# Shaping a minibinder for a Gemmatimonas ABM domain

Our target is an ABM domain-containing protein from Gemmatimonas.

Target sequence: MARALTIVERQVPDAERAAYFAALPQRKQRASAVPAHFWVFEHASERGRFIEFTEAGSETELAAVHGQDMSASCWHEVQGG

Starting minibinder: MTIEELIKGLREVAAENAKEGWIMIELIPPEWSEKMKADDIESGLNGIAAIASPKTQRKADALRSKVRAFEAALAAS

Computed backbone of the complex, before any changes:
């Protein structure tokens, strides 16, 4: 089964950092309801630089998480054997 | 391997990835991670593999194989 994913880089100012972290559980919960998976990474040396990883079983489900067509930024990961 | 061992494995791969520059942020309380299914673990590994160095990517892929073996063992019971 082919999975679909997006990777979005984002910079979060220090003033908005607490609100950003507070919202992440709800974003993850909303993704799960689609269903989809949502994971966030922060750069170890560049504070406030984040990657937001979203993965779903189809492009339709992935788009539903984002609320729009994300095909231009979408990656399809082929599971290797 | 048990589901608990697979979850620990995910955390270990994530810790290795953090040394290379990207820290996986736990977004869910510890009790949610105790309820992770194999698909959740696989997705976390896919995320790490998408941004990690080839060395850490290989570690993520190796653990993914164990996750799939766990799923196969459940289906065969």
């Amino acid at each position: 089964m082919a999975r679909a994913l997006t990777i979005v880089e984002r910079q979060v100012p220090d003033a908005e950092r607490a609100a950003y972290f507070a919202a992440l559980p709800q974003r993850k919960q909303r993704a799960s309801a689609v269903p989809a998976h949502f994971w966030v990474f922060e750069h170890a040396s560049e504070r406030g630089r984040f990657i937001e990883f979203t993965e779903a079983g189809s492009e339709t489900e992935l788009a539903a998480v984002h609320g729009q067509d994300m095909s231009a930024s979408c990656w399809h990961e082929v599971q290797g054997g | 391997m048990t589901i608990e061992e697979l979850i620990k494995g995910l955390r270990e791969v994530a810790a290795e990835n953090a040394k290379e520059g990207w820290i996986m942020i736990e977004l869910i309380p510890p009790e949610w991670s105790e309820k992770m299914k194999a698909d959740d673990i696989e997705s976390g590994l896919n995320g790490i593999a998408a941004i990690a160095s080839p060395k850490t990517q290989r570690k993520a892929d190796a653990l993914r194989s164990k996750v799939r073996a766990f799923e196969a063992a459940l289906a065969a019971s």

Every structure and every change in binding here is a computer prediction, not a laboratory measurement.

## The binder's strand and the helices around it

Trial 1 is A62E. Assuming the binder acquires this swap, the complex is predicted to be about as stable as before. Ala62 sits in the binder's third helix with no lasting contact to the target, and glutamate finds none either. Elsewhere, binder Ile25 comes to rest against target Glu42, and binder Glu26 against target Lys28 and Trp39, with no evident benefit. The starting design remains the reference, by which I mean the best design so far, on which each trial is built.

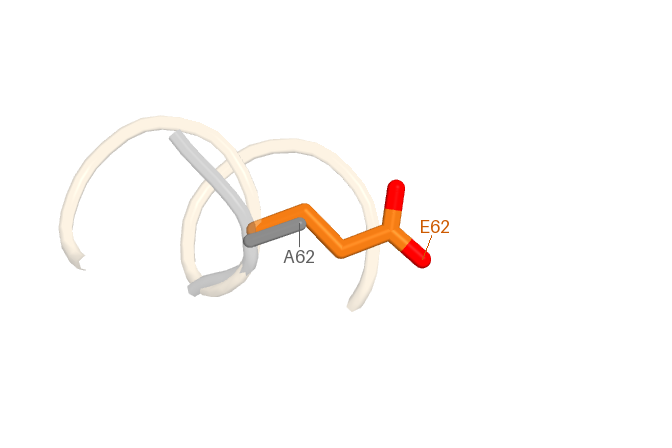
The A62E site, with no target residue near enough to draw; close-ups show the old side chain in gray, the new one in orange and target residues in blue. Throughout, dashed lines are the polar contacts of just the one model drawn; only those that persist from model to model count as bonds in the text.

Trial 2 is W22E, and its predicted annotation is strongly affinity-reducing. Trp22, on the binder's strand, nestles against target Phe41, Glu42, His43, Arg49, Phe50 and Ile51. With glutamate there, the binder can no longer be placed on the target with any certainty. My inference is that this patch needs the broad face of the indole ring, which a smaller, charged side chain cannot supply.

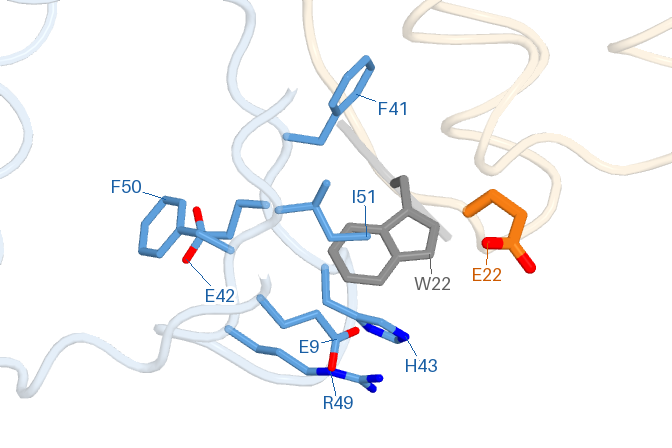
W22E, laid onto the earlier design's pose, with target residues including Phe41, His43, Arg49 and Ile51.

In trial 3, our model estimates that G47N diminishes binding. Gly47, in the binder's second helix, only grazes target Phe41 and Phe53. Asparagine presses against both and against target Trp39, while binder Ile51 also reaches Phe53. But next door, binder Asn46 loses its hydrogen bond and its packing with target Glu55. Wedging a polar amide among aromatic rings, and disturbing a neighbour along the way, may cost more than the added contact returns.

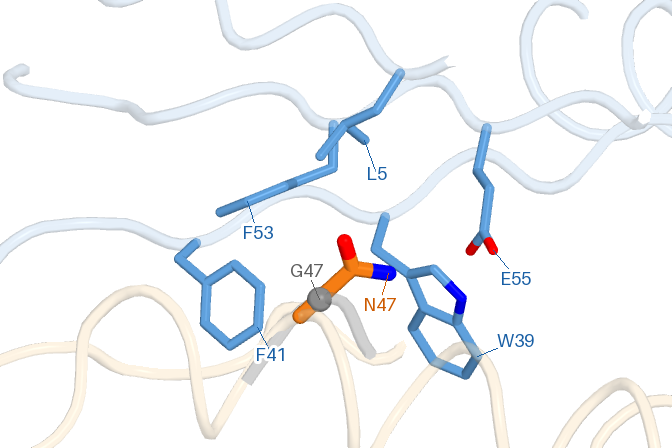
G47N with target Leu5, Trp39, Phe41, Phe53 and Glu55.

Trial 4 is G21S. The way I read the prediction, it is a non-event for binding. Gly21, in the loop leading into the binder's strand, makes a backbone hydrogen bond to the backbone of target Ala44, and serine keeps it. That bond needs no side chain, and there seems to be room for a small one. The reference keeps its glycine.

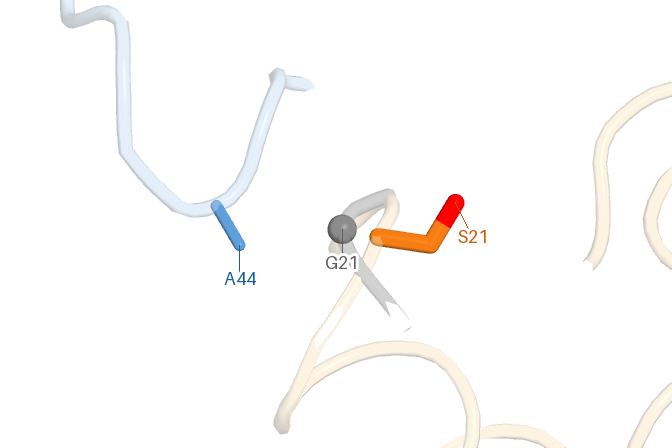
G21S beside target Ala44.

Trial 5 is M24L+I25V. If the binder acquires this pair, the complex is expected to be far less stable. At binder position 24, on the strand, leucine lies against target Trp39 and Phe41 as methionine does. In the following loop, Val25 keeps the backbone hydrogen bond that Ile25 makes with target Val40, but it loses target Phe21 and meets Phe41, Glu42 and Phe50 instead. Binder Asn46 also stops packing against target Glu55.

Both swaps look conservative, so exact shape probably matters here. Valine may be too short to reach Phe21, or branched leucine may fit less well than flexible methionine. We cannot separate the two.

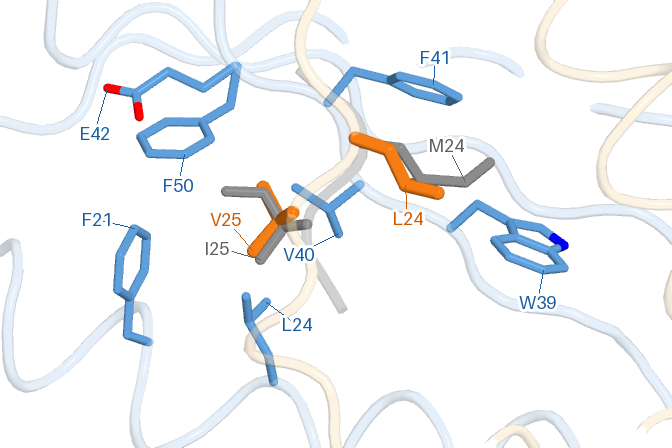
M24L+I25V among target residues including Phe21, Trp39, Val40 and Phe41.

For trial 6, I23E, the computed annotation is severely affinity-reducing. Binder Ile23 pairs its backbone with that of target Glu42 and leans on target Ala44. The glutamate variant yields no trustworthy bound arrangement. A negative charge so near Glu42 could be repelled, and losing a beta-branched residue may also make the strand less willing to form.

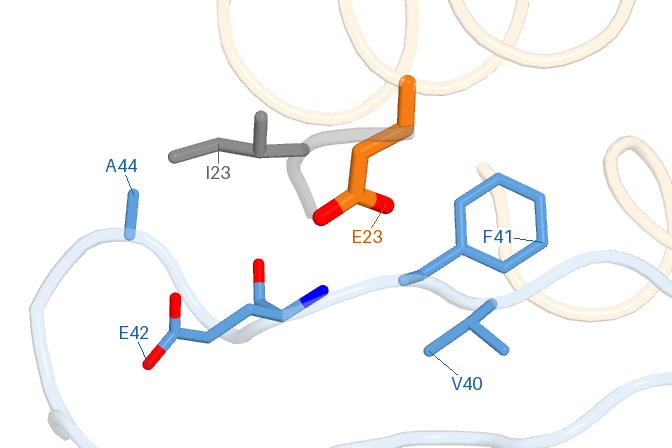
I23E, laid onto the earlier design's pose, with target Val40, Phe41, Glu42 and Ala44.

## Around target Trp39, and out to the periphery

Trial 7 is M36Q, which our model estimates boosts binding. Met36, in the binder's second helix, just brushes target Trp39, and glutamine has no consistent partner on the target at all. The contacts that appear are elsewhere: binder Leu10 settles on target Trp39, binder Glu31 hydrogen-bonds to target Gln29, and binder Trp32 rests against that same glutamine. Meanwhile, binder Ile51 parts from the target's own Ile51. The benefit therefore looks indirect, perhaps a small change in how the binder seats itself. We carry M36Q forward in the new reference.

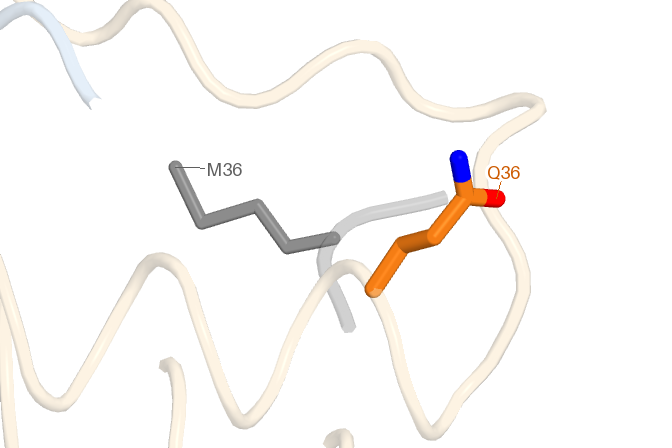
M36Q, with the old binder laid onto the new pose and no target residue close enough to draw.

Trial 8 is K55E, and as I see the prediction, binding is essentially unmoved. This reverses a charge in the binder's third helix, but neither lysine nor glutamate holds on to the target, which probably explains the indifference. Lys55 stays.

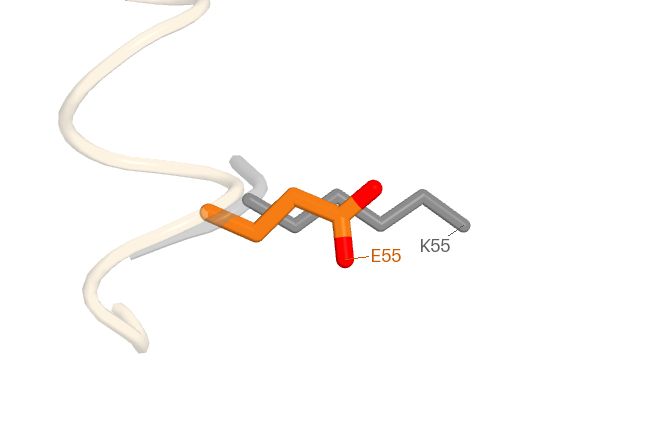
K55E, with no target residue within drawing distance.

Trial 9 reverses another charge, with D40K. Assuming the binder takes on this swap, the modelled complex will be much less stable. In the current reference, Asp40 of the binder's second helix forms a salt bridge with target Lys28 and a hydrogen bond with target His37. It also lies against target Trp39 and makes a backbone hydrogen bond to it.

Lysine still touches His37 and Trp39, and it bonds to the backbone of target Phe38, but the original polar links are gone. Binder Leu10 lets go of Trp39, and binder Leu27 of target Leu24 and Lys28. Binder Glu26 picks up a salt bridge to Lys28 without rescuing the design. The likely trouble is a positive charge where the target offers partners for a carboxylate.

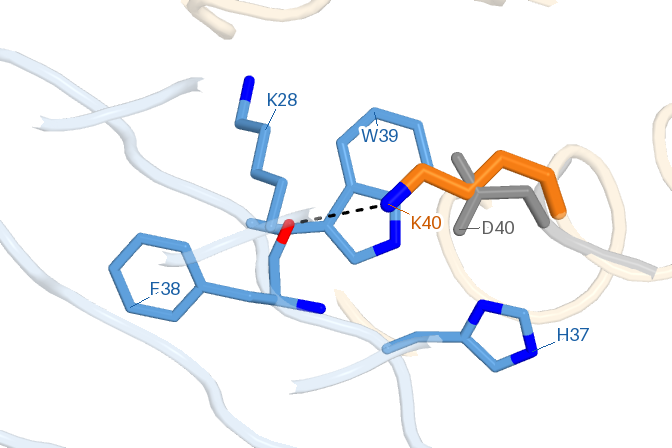
D40K with target Lys28, His37, Phe38 and Trp39.

Trial 10, I28Y, carries the predicted annotation affinity-reducing. Ile28, in the binder loop after the strand, sits against target Trp39, whereas tyrosine makes no lasting contact. The loop's other contacts shift too: binder Leu27 trades target Val40 for Pro25, and binder Pro29 meets target Gln29. I suspect the larger ring cannot occupy the space that suits isoleucine.

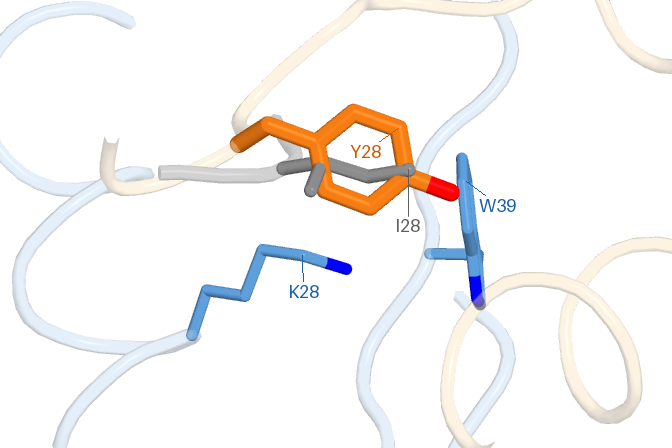
I28Y with target Lys28 and Trp39.

Trial 11 is N17L+E26D, and by our model's estimate it strengthens binding. Asn17, in the binder's first helix, hardly reaches target Phe41, while leucine makes proper contact with the ring. At binder loop position 26, neither glutamate nor aspartate steadily engages the target. A nonpolar side chain covering an aromatic surface is the natural explanation, although neither swap is tested alone. Both enter the reference, alongside M36Q.

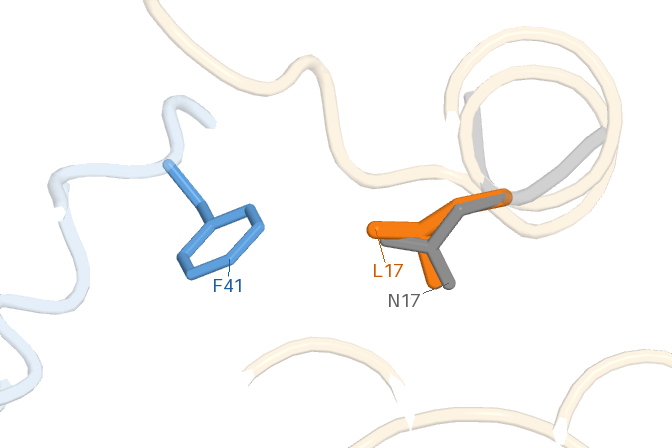
N17L beside target Phe41.

## The second helix and its neighbours

Trial 12 is D40I+G44L. The way I see it, this is a heavy predicted loss for binding. Both positions lie in the binder's second helix. Ile40 merely rests against target His37, giving up aspartate's salt bridge and hydrogen bonds. Leu44 packs against target Trp39, where glycine only skims Trp39 and Phe41. Binder Ser43 also meets Trp39, but binder Leu10 and Met24 lose it, and binder Leu27 loses target Phe38. Missing polar bonds and crowding by the new leucine could both contribute.

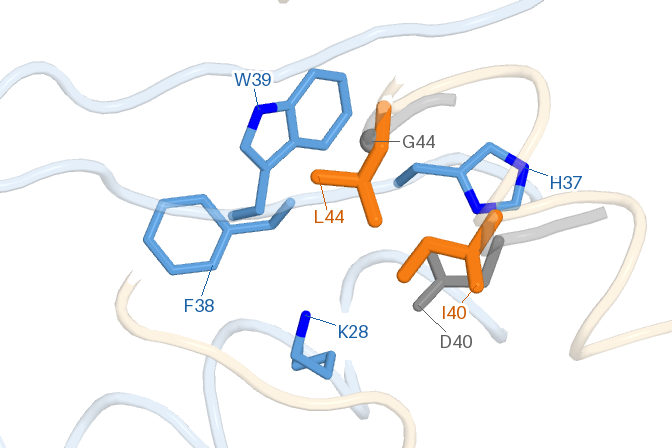
D40I+G44L with target Lys28, His37, Phe38 and Trp39.

Trial 13 brings back K55E, now on the updated reference. Should the binder acquire it, the complex is expected to stay about as stable. Once again, neither side chain at this third-helix position engages the target, and the swap is not kept.

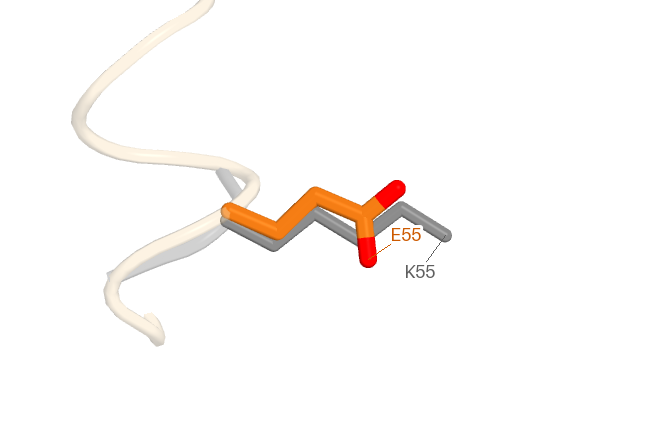
The K55E site, where no target residue lies near enough to be shown.

Trial 14 is L10Y+D40Y, annotated in the prediction as sharply affinity-reducing. Leu10, in the binder's first helix, touches target Trp39, and tyrosine there does not. Binder Tyr40 offers a hydrogen bond to target Lys28 in place of the salt bridge and drops the links to His37 and Trp39. Binder Ser43 gains contact with Trp39, but binder Met24 loses it, and binder Leu27 comes away from target Lys28 and Phe38. Either bulky ring could be unsettling this region.

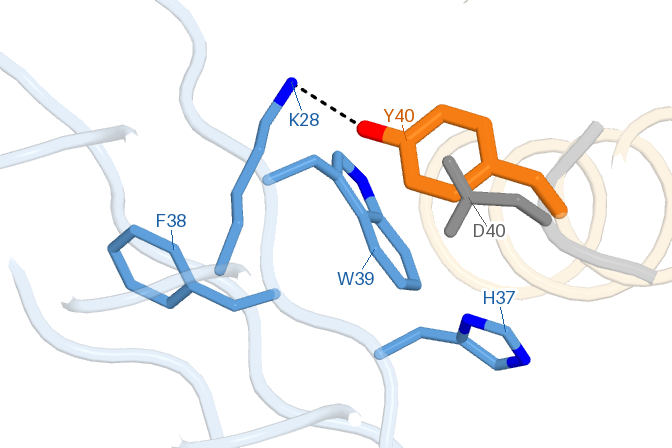
D40Y with target Lys28, His37, Phe38 and Trp39.

In trial 15, our model estimates that D40Y+S43F greatly diminishes binding. This time binder Tyr40 is well surrounded: it lies against target Lys28, His37 and Trp39, hydrogen-bonds to Lys28 and the Phe38 backbone, and keeps the backbone bond to Trp39. A helical turn along, binder Phe43 touches target His37, Trp39 and Glu55.

Yet the salt bridge is gone, as are the hydrogen bonds from Asp40 to His37 and from Ser43 to Glu55. Binder Trp22 also loses target Arg49, and binder Leu27 loses target Phe38 and Val40. Extra packing appears to be a poor substitute for matched polar partners.

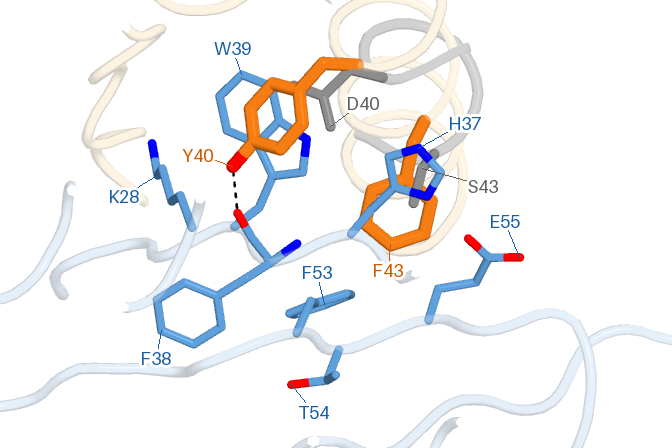
D40Y+S43F with target residues including Lys28, His37, Trp39 and Glu55.

Trial 16 is D40P, and I read the prediction as a major loss for binding. Proline touches target His37 and retains the backbone hydrogen bond to target Trp39, but has no carboxylate for Lys28 or His37. Binder Asp39 gains packing with His37, while binder Leu27, Pro29 and Glu31 lose their links to target Val40, Lys28 and Gln29, respectively. Proline may strain the helix, but the missing carboxylate is the explanation that fits every replacement of Asp40.

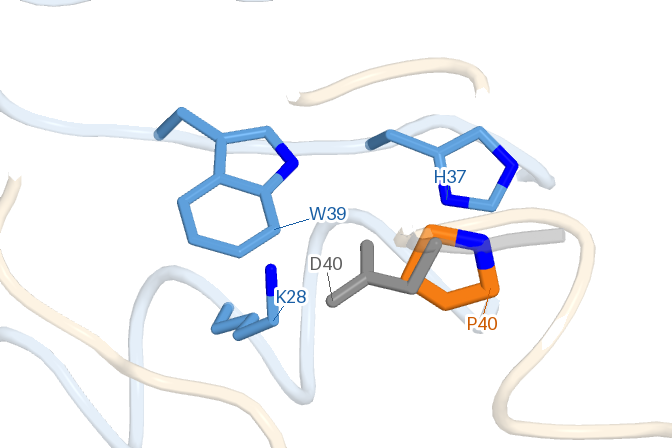
D40P with target Lys28, His37 and Trp39.

## The loop facing the target's helix

Trial 17 is E31D. Assuming the binder picks this up, the predicted complex will be roughly as stable as before. Binder Glu31 hydrogen-bonds to target Gln29, and the shorter aspartate does not. That bond apparently adds little, perhaps because water serves both partners about as well. The reference retains Glu31.

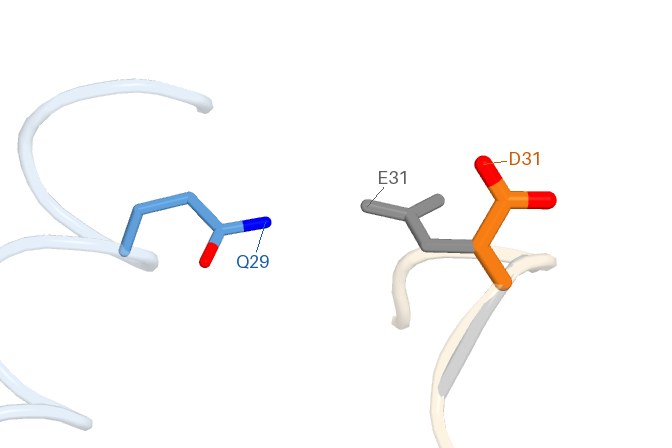
E31D beside target Gln29.

Trial 18 is L27Q, and its predicted annotation is affinity-enhancing. Leu27, in the same binder loop, contacts target Leu24, Lys28, Phe38 and Val40. Glutamine keeps only Leu24, while binder Asp40 gains a further hydrogen bond to target Trp39. A polar residue here might let the network around Asp40 settle more comfortably, but the contacts alone don't explain why less packing comes out ahead. L27Q joins the reference.

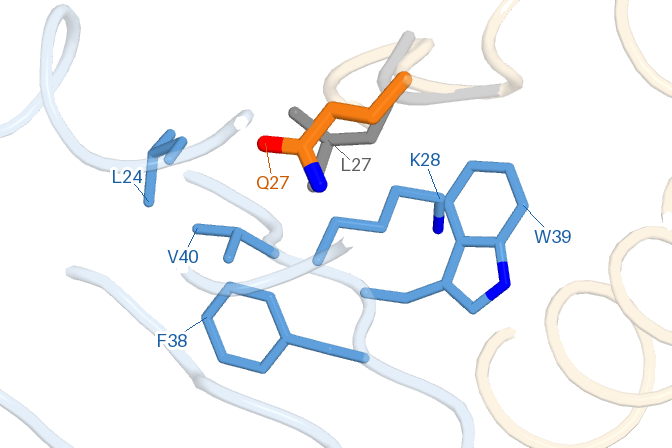
L27Q with target Leu24, Lys28, Phe38, Trp39 and Val40.

## The interface as a whole

The best design overall carries N17L+E26D+L27Q+M36Q. It is predicted to bind far better than the starting design, and its interface is modelled with confidence.

Final sequence: MTIEELIKGLREVAAELAKEGWIMIDQIPPEWSEKQKADDIESGLNGIAAIASPKTQRKADALRSKVRAFEAALAAS

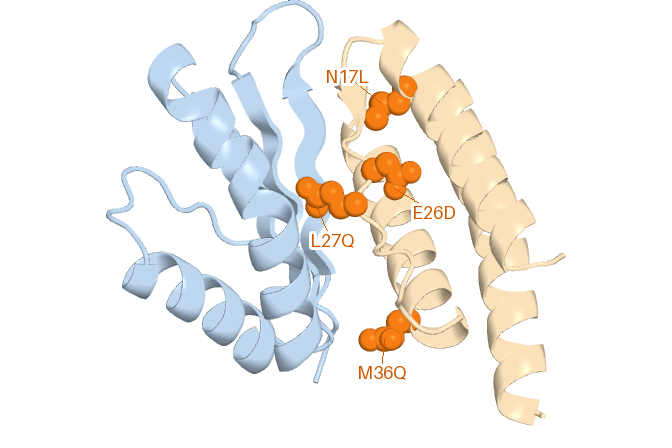
The whole final complex, with the target in pale blue, the binder in pale orange and the side chains changed by N17L+E26D+L27Q+M36Q as orange spheres.

So what does this target want from a binder? First, the predictions favor a strand-like segment whose backbone pairs with target Val40, Glu42 and Ala44. It should carry a large aromatic at binder position 22 and a nonpolar residue such as isoleucine at 23, with glutamate avoided at both. Met24 and Ile25 are best kept together.

Second, they favor well-fitted nonpolar cover for target Trp39 and Phe41, supplied by binder Leu10, Leu17, Met24, Ile28, Ile48 and Ile51. Bigger is no guarantee of better: tyrosine at 28 and asparagine in place of Gly47 each lower predicted binding.

Third, they favor aspartate at binder position 40, facing target Lys28, His37 and Trp39. Every design that replaces it fares far worse. Nearby, binder Ser43 and Asn46 offer target Glu55 hydrogen bonds that look worth preserving.

Finally, the predictions prefer glutamine to the original hydrophobic residues at binder positions 27 and 36, and are indifferent to the swaps tried at 21, 31, 55 and 62. Those more forgiving positions are where I would explore, leaving the strand and Asp40 in place.